# Side chains at the interface of a minibinder and phosphoribosyl-AMP cyclohydrolase

The starting design is a helical minibinder of 80 residues, set against a bacterial phosphoribosyl-AMP cyclohydrolase.

Target sequence: MNQNLLWFEKLKFNNQDLIPAIAQDYRDGTVLMMAWMNSESIQKTLSTGEAHYWSRSRSQLWHKGATSGHIQKVKELFYDCDGDTILLKVEQIGDIACHTGARSCFFNAVPIYPQS

Starting design: SLSEYDILLVHMYVVQLLRKAKREGLSKEEVRKLAEKMMKKQGFSPEERKYMKKLVRERYKKYGISPEFLEELIEVFSQQ

In silico complex, binder last:
Amino acid sequence: MNQNLLWFEKLKFNNQDLIPAIAQDYRDGTVLMMAWMNSESIQKTLSTGEAHYWSRSRSQLWHKGATSGHIQKVKELFYDCDGDTILLKVEQIGDIACHTGARSCFFNAVPIYPQS
Amino acid sequence: SLSEYDILLVHMYVVQLLRKAKREGLSKEEVRKLAEKMMKKQGFSPEERKYMKKLVRERYKKYGISPEFLEELIEVFSQQ
């Protein structure tokens, strides 16, 4: 058995055969977005070098940025210590990861107040 | 020949099948039906099918699959 394929067996998919994936800018560590992957999206991501996710609302493969040109070129792929989350370190073409035009989907801040 | 990534995808499908069978306590008939659905949906090549058979023979014990379920899977993966 090819040992290079055993890493996949460490991944823990949920009951819908999905695993969460975080996209992080490879240059400065900015967290860009979170989405879901399945086996097909993982394979497409690795075989093309471009991030593919699974759209739950559309039940289909989602090639991130295919229409806009704002693709995510994958530099590294990690899974976490429990195998239940994927981290993609990507080059975000066009520096726009959010459908709103923002660089990151995480731009809505909630105030955090001093406790004392 | 099959690329690394084609082999990876085939590996992923088979492992997920074995995990689902164990996780949900599927009967022999249910496992067979699930495997047949996977084969029809994906349309695996003869070379991919050969790899799938090798994989289940090597891995079934790891996923708690009984020998009679193994024989069902081999039969399904051998069908055209």
């Amino acid at each position: 058995m090819n040992q290079n394929l055993l890493w996949f067996e460490k991944l823990k998919f949920n009951n819908q055969d999905l695993i969460p994936a975080i996209a992080q800018d490879y240059r400065d560590g900015t967290v860009l977005m979170m989405a879901w992957m399945n086996s097909e999206s993982i394979q497409k991501t690795l075989s093309t070098g471009e991030a593919h996710y699974w759209s739950r609302s559309r039940s289909q493969l989602w090639h991130k940025g295919a229409t806009s040109g704002h693709i995510q070129k994958v530099k590294e792929l990690f899974y976490d210590c429990d195998g239940d989350t994927i981290l993609l370190k990507v080059e975000q073409i066009g520096d726009i990861a959010c459908h709103t035009g923002a660089r990151s989907c995480f731009f809505n801040a909630v105030p955090i107040y001093p406790q004392s | 020949s099959l690329s690394e990534y084609d082999i990876l995808l085939v590996h992923m499908y088979v492992v997920q099948l074995l995990r689902k069978a164990k996780r949900e306590g599927l009967s022999k008939e249910e496992v067979r039906k699930l495997a047949e659905k996977m084969m029809k949906k994906q349309g695996f090549s003869p070379e991919e099918r050969k790899y799938m058979k090798k994989l289940v023979r090597e891995r079934y014990k790891k996923y708690g699959i009984s020998p009679e379920f193994l024989e069902e899977l081999i039969e399904v993966f051998s069908q055209q």

Binder helix 1 supplies most of the interface. Its Tyr5, Leu8, Leu9, Met12 and Val15 lie against two helical stretches of the target, one around Phe8 and the other from Ser39 to Ser47. Binder Gln16 hydrogen-bonds to target Ser39, and binder Arg19 to the target backbone. From helix 3, Arg59, Lys62 and Tyr63 converge on target Glu9.

All structures, and all verdicts of stronger, weaker or unchanged binding, are computed rather than measured. Each variant is built on and compared with the reference, the best design up to that point.

1. Changing glycine 25 to lysine and leucine 55 to tyrosine is predicted to be advantageous. Loop position 25 has no stable target contact in either form. On helix 3, Leu55 reaches only target Met1, whereas Tyr55 also lies against Phe8 and Glu9 and hydrogen-bonds to the latter, which loses its polar links to binder His11, Lys62 and Tyr63. Tyrosine is the likelier contributor, though its effect is not isolated. Both mutations enter the reference.

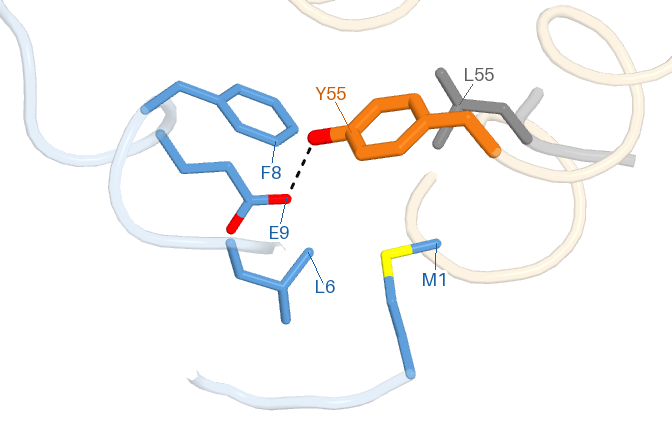
Leucine 55 to tyrosine, with the old side chain gray, the new one orange, and target Met1, Leu6, Phe8 and Glu9 blue. In every panel, a dashed line is a polar contact in that particular model; the text goes by what most predictions agree on, which may be fewer bonds.

2. Tyrosine 55 to arginine is predicted to be severely damaging. No reliable binding pose emerges. Arginine could in principle pair with target Glu9, so the result suggests that charge cannot replace a ring fitted against target Met1 and Phe8.

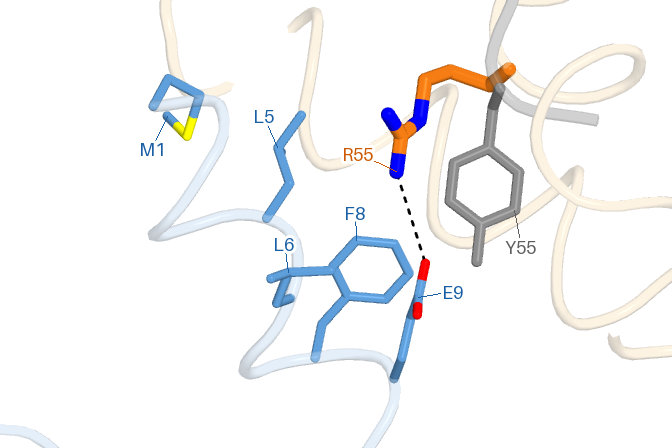
Tyrosine 55 to arginine, near target Met1, Phe8 and Glu9.

3. Together, tyrosine 5 to leucine and tyrosine 55 to phenylalanine are predicted to be highly damaging. Leu5 retains target Leu46 but gives up Gln43 and Ser47. Phe55, lacking the hydroxyl, loses the hydrogen bond to target Glu9 and touches only Met1. Either loss could be responsible.

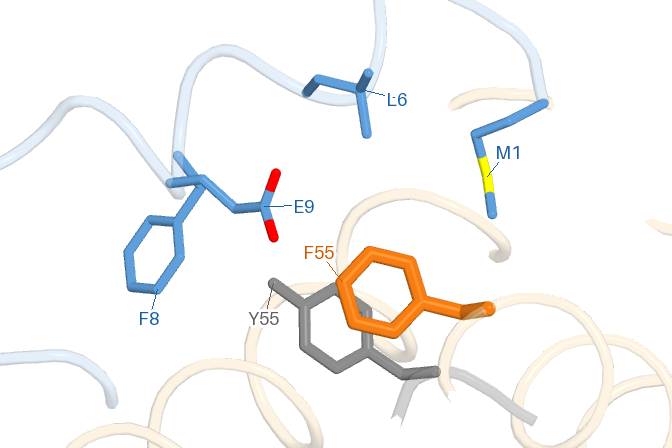
Tyrosine 55 to phenylalanine, beside target Met1, Phe8 and Glu9.

4. Methionine 12 to asparagine with arginine 59 to histidine is predicted to be strongly damaging, and the binder cannot be placed with confidence. In the reference, Met12 sits among target Phe8, Ser39 and Ile42, while Arg59 forms a salt bridge with target Glu9. A short amide probably suits that largely nonpolar patch poorly, and histidine is shorter than arginine and mostly uncharged.

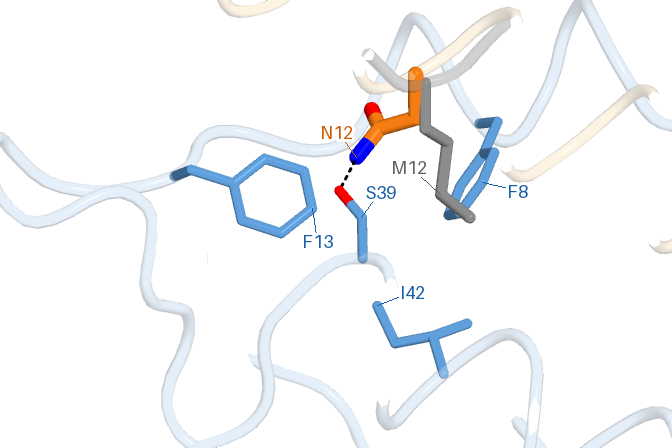
Methionine 12 to asparagine, among target Phe8, Phe13, Ser39 and Ile42.

5. Glutamine 42 to arginine, on helix 2, is predicted to be advantageous. Glutamine only grazes target Glu40, but the longer, positive arginine forms a salt bridge with it, which plausibly explains the gain. This variant becomes the reference.

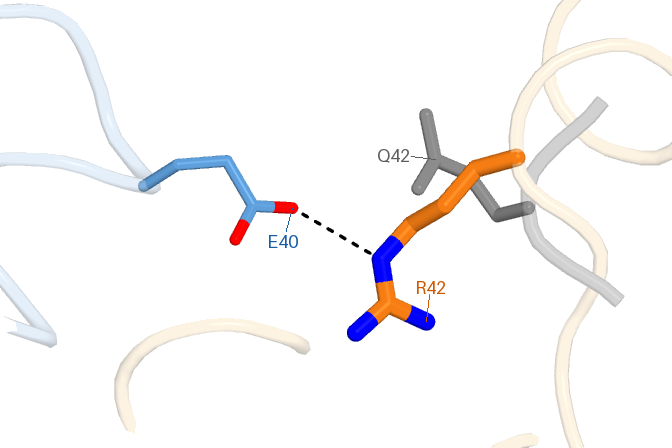
Glutamine 42 to arginine, with target Glu40.

6. For tyrosine 5 to leucine with methionine 12 to tyrosine, the predicted effect is severely damaging. There is no trustworthy pose to inspect. Leucine may cover less of target Gln43, Leu46 and Ser47, and a rigid ring may not fit where flexible methionine lies against target Phe8 and Ile42.

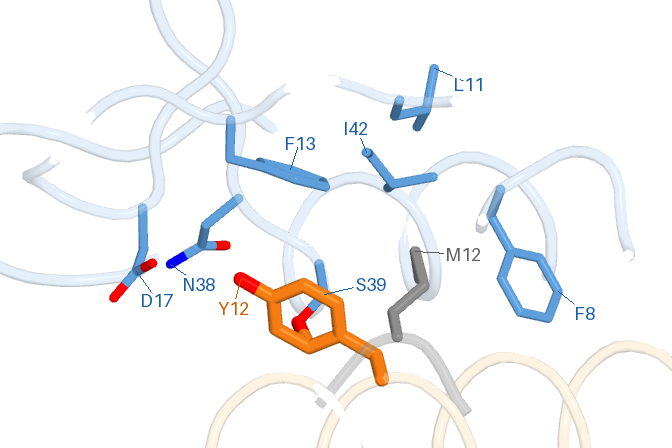
Methionine 12 to tyrosine, among target Phe8, Phe13, Ser39 and Ile42.

7. Mutating glutamine 16 to serine and arginine 19 to leucine is predicted to be very damaging. Ser16 keeps the hydrogen bond to target Ser39 but no longer reaches Phe13 or Asp17. The Leu19 side chain cannot donate the hydrogen bond that arginine makes to the backbone of target Glu9. Both shortened side chains may contribute.

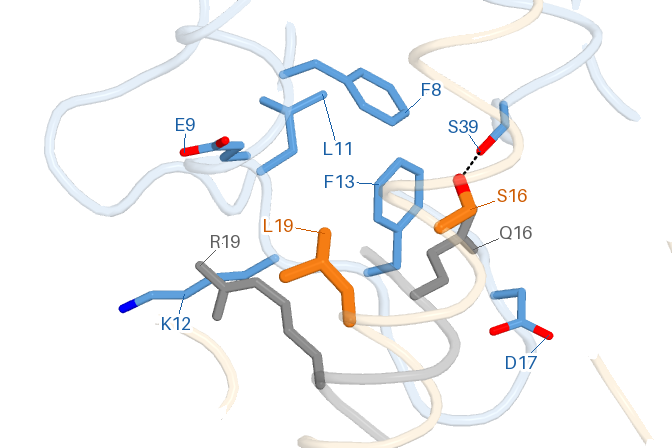
Glutamine 16 to serine and arginine 19 to leucine, with target Glu9, Leu11, Phe13, Asp17 and Ser39.

8. The pairing of methionine 12 to isoleucine and arginine 59 to leucine is predicted to be strongly damaging. The binder's placement becomes uncertain. Leucine cannot form the salt bridge to target Glu9, and isoleucine, though nonpolar, branches near the backbone and may fit poorly beside target Phe8. The two effects cannot be separated.

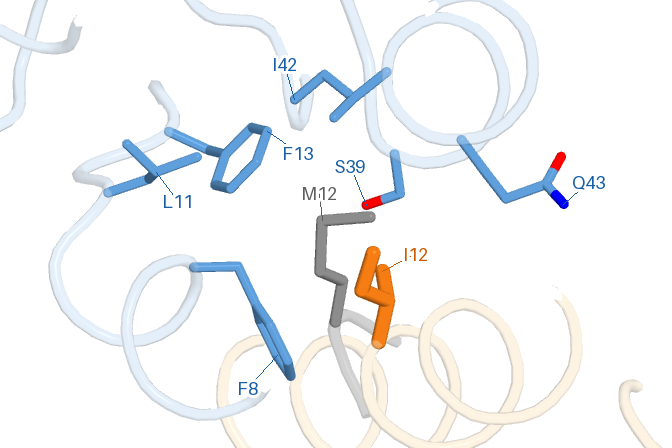
Methionine 12 to isoleucine, near target Phe8, Ser39 and Ile42.

9. Histidine 11 to phenylalanine and glutamine 16 to leucine are predicted to be tolerated as a pair, with little net change. Phe11 extends its contacts from target Phe8 to Met1, Leu5 and Glu9, while Leu16 rests against target Phe8 and Phe13. The added packing may offset the hydrogen bonds lost from Gln16 to target Ser39 and from Tyr55 to target Glu9. Neither mutation is kept.

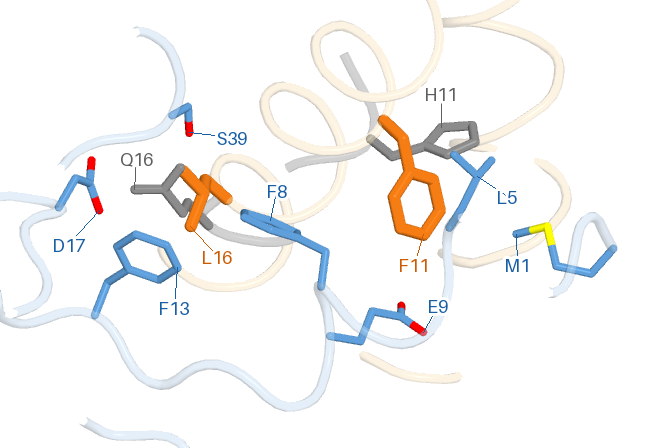
Histidine 11 to phenylalanine and glutamine 16 to leucine, with target Met1, Leu5, Phe8, Phe13 and Ser39.

10. Combining leucine 8 to methionine with arginine 42 to tyrosine is predicted to be highly damaging. Met8 keeps target Trp7 and Phe8 and adds Gln43 and Leu46. Tyr42 makes no lasting target contact, so the salt bridge disappears, and target Glu40 also loses binder Leu9 and Tyr13. The losses around Glu40 seem the likelier cause.

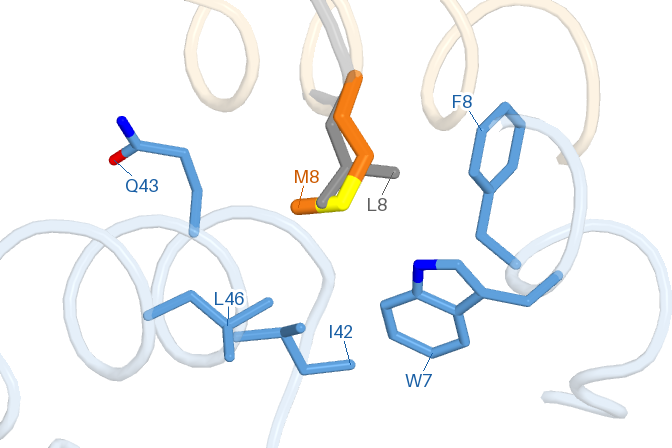
Leucine 8 to methionine, beside target Trp7, Phe8, Gln43 and Leu46.

11. Tyrosine 13 to aspartate, on helix 1, is predicted to be severely damaging. Tyr13 lies against target Glu40 and hydrogen-bonds to it. Asp13 bonds to target Gln43 instead, and binder Asp6 loses its own bond to that residue. Removing the ring and placing a negative charge near Glu40 probably both hurt.

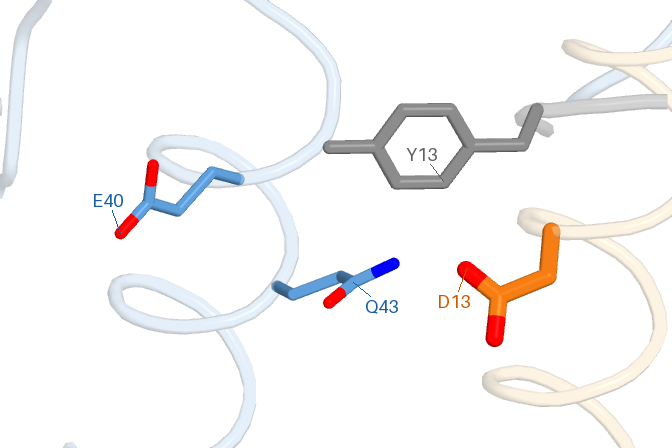
Tyrosine 13 to aspartate, with target Glu40 and Gln43.

12. On its own, leucine 8 to methionine is predicted to be tolerated. Its extra reach to target Gln43 and Leu46 brings no clear benefit, and the reference keeps Leu8. This neutral result points to arginine 42 to tyrosine as the harmful mutation in variant 10.

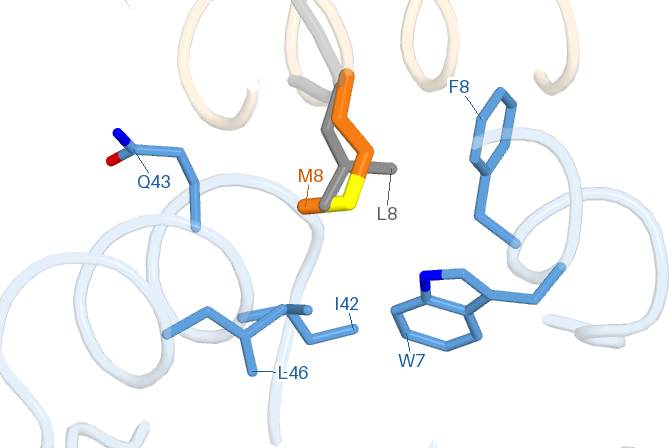
Leucine 8 to methionine, among target Trp7, Phe8, Ile42, Gln43 and Leu46.

13. Arginine 19 to lysine with isoleucine 74 to valine is predicted to be advantageous. In the reference, Arg19 hydrogen-bonds to the target backbone at Glu9, whereas Lys19 bonds at both Glu9 and Leu11. Position 74, on helix 4, has no stable target contact with either side chain. Lysine's compact charged tip may suit those carbonyls better, but an indirect effect of Val74 remains possible. Both mutations are carried forward.

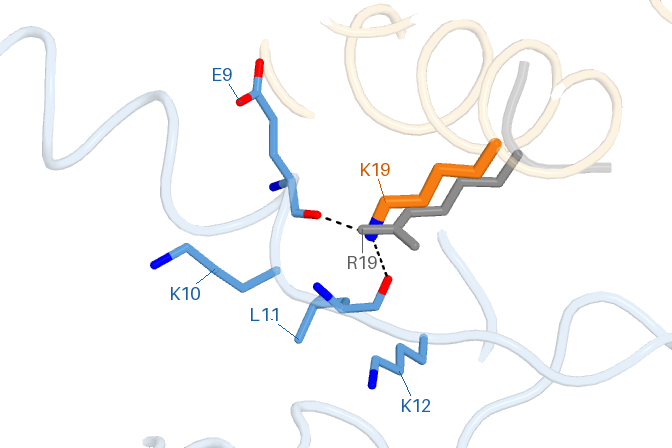
Arginine 19 to lysine, alongside target Glu9, Lys10, Leu11 and Lys12.

14. On helix 3, tyrosine 51 to glutamate is predicted to be strongly damaging. Neither side chain holds a contact with the target, so the cause appears indirect. Binder Arg42 loses its salt bridge to target Glu40, and binder Lys62 leaves target Glu9. The new charge might disturb the binder's helices or be unwelcome near these acidic residues.

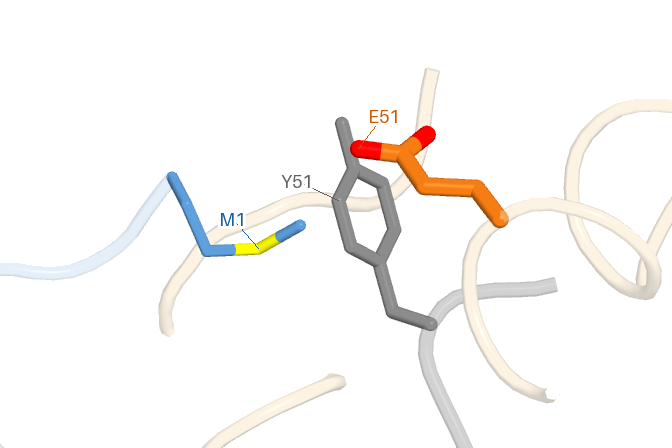
Tyrosine 51 to glutamate, with target Met1 and the old binder laid onto the new pose.

15. Tyrosine 63 to phenylalanine is predicted to be tolerated, leaving modelled binding about level. Tyr63 only brushes target Glu9, while Phe63 settles against it, so the hydroxyl seems dispensable here. The reference is unchanged.

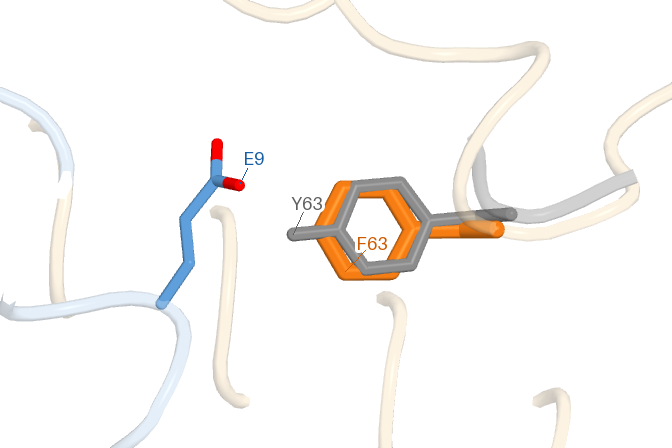
Tyrosine 63 to phenylalanine, beside target Glu9.

16. Valine 14 to leucine, on helix 1, is predicted to be very damaging. Neither residue makes a stable target contact, so direct contacts do not explain the result. Binder Asp6 loses target Gln43, and binder Leu8 trades target Trp7 for Leu5, suggesting that the larger side chain shifts how the helix sits.

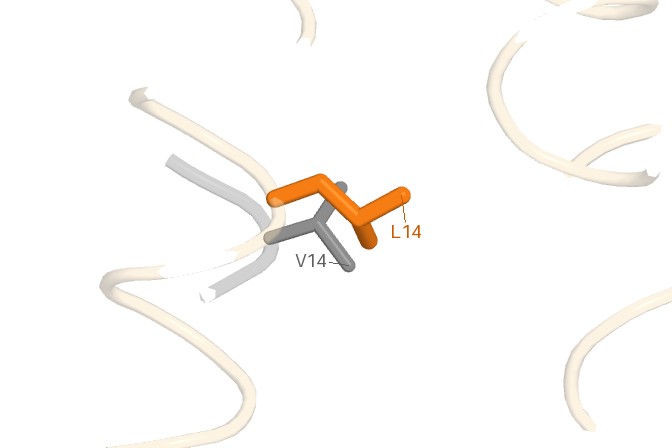
Valine 14 to leucine, with no target residue close enough to be drawn.

The best design overall is variant 13, which carries Lys19, Lys25, Arg42, Tyr55 and Val74. It is predicted to bind far better than the starting design, and its interface is modelled with confidence.

Final design: SLSEYDILLVHMYVVQLLKKAKREKLSKEEVRKLAEKMMKKRGFSPEERKYMKKYVRERYKKYGISPEFLEELVEVFSQQ

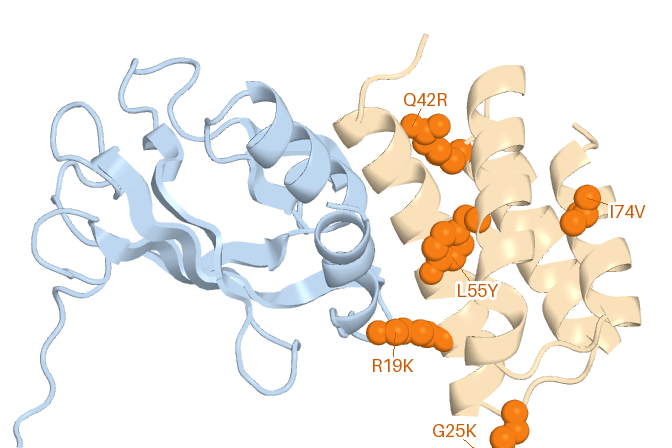
The final complex, with the target pale blue, the binder pale orange, and side chains that differ from the start as orange spheres.

For this target, the predictions favor a nonpolar helix face flanked by partners for target Glu9 and Glu40. Binder Tyr5, Leu8, Leu9, Met12 and Val15 cover the surface around target Phe8, Ile42 and Leu46. Position 8 also accepts methionine, and positions 11 and 16 accept phenylalanine and leucine together. Tyr5, Met12 and Arg59 are best retained, although their replacements appear only in paired mutations.

Around target Glu9, the favored binder residues are a hydrogen-bonding ring at 55, arginine at 59 and a donor to the backbone, such as lysine, at 19. Target Glu40 is best met by arginine at 42 and tyrosine at 13. The predictions argue against removing these partners, introducing acidic side chains at binder positions 13 or 51, or enlarging binder Val14 to leucine.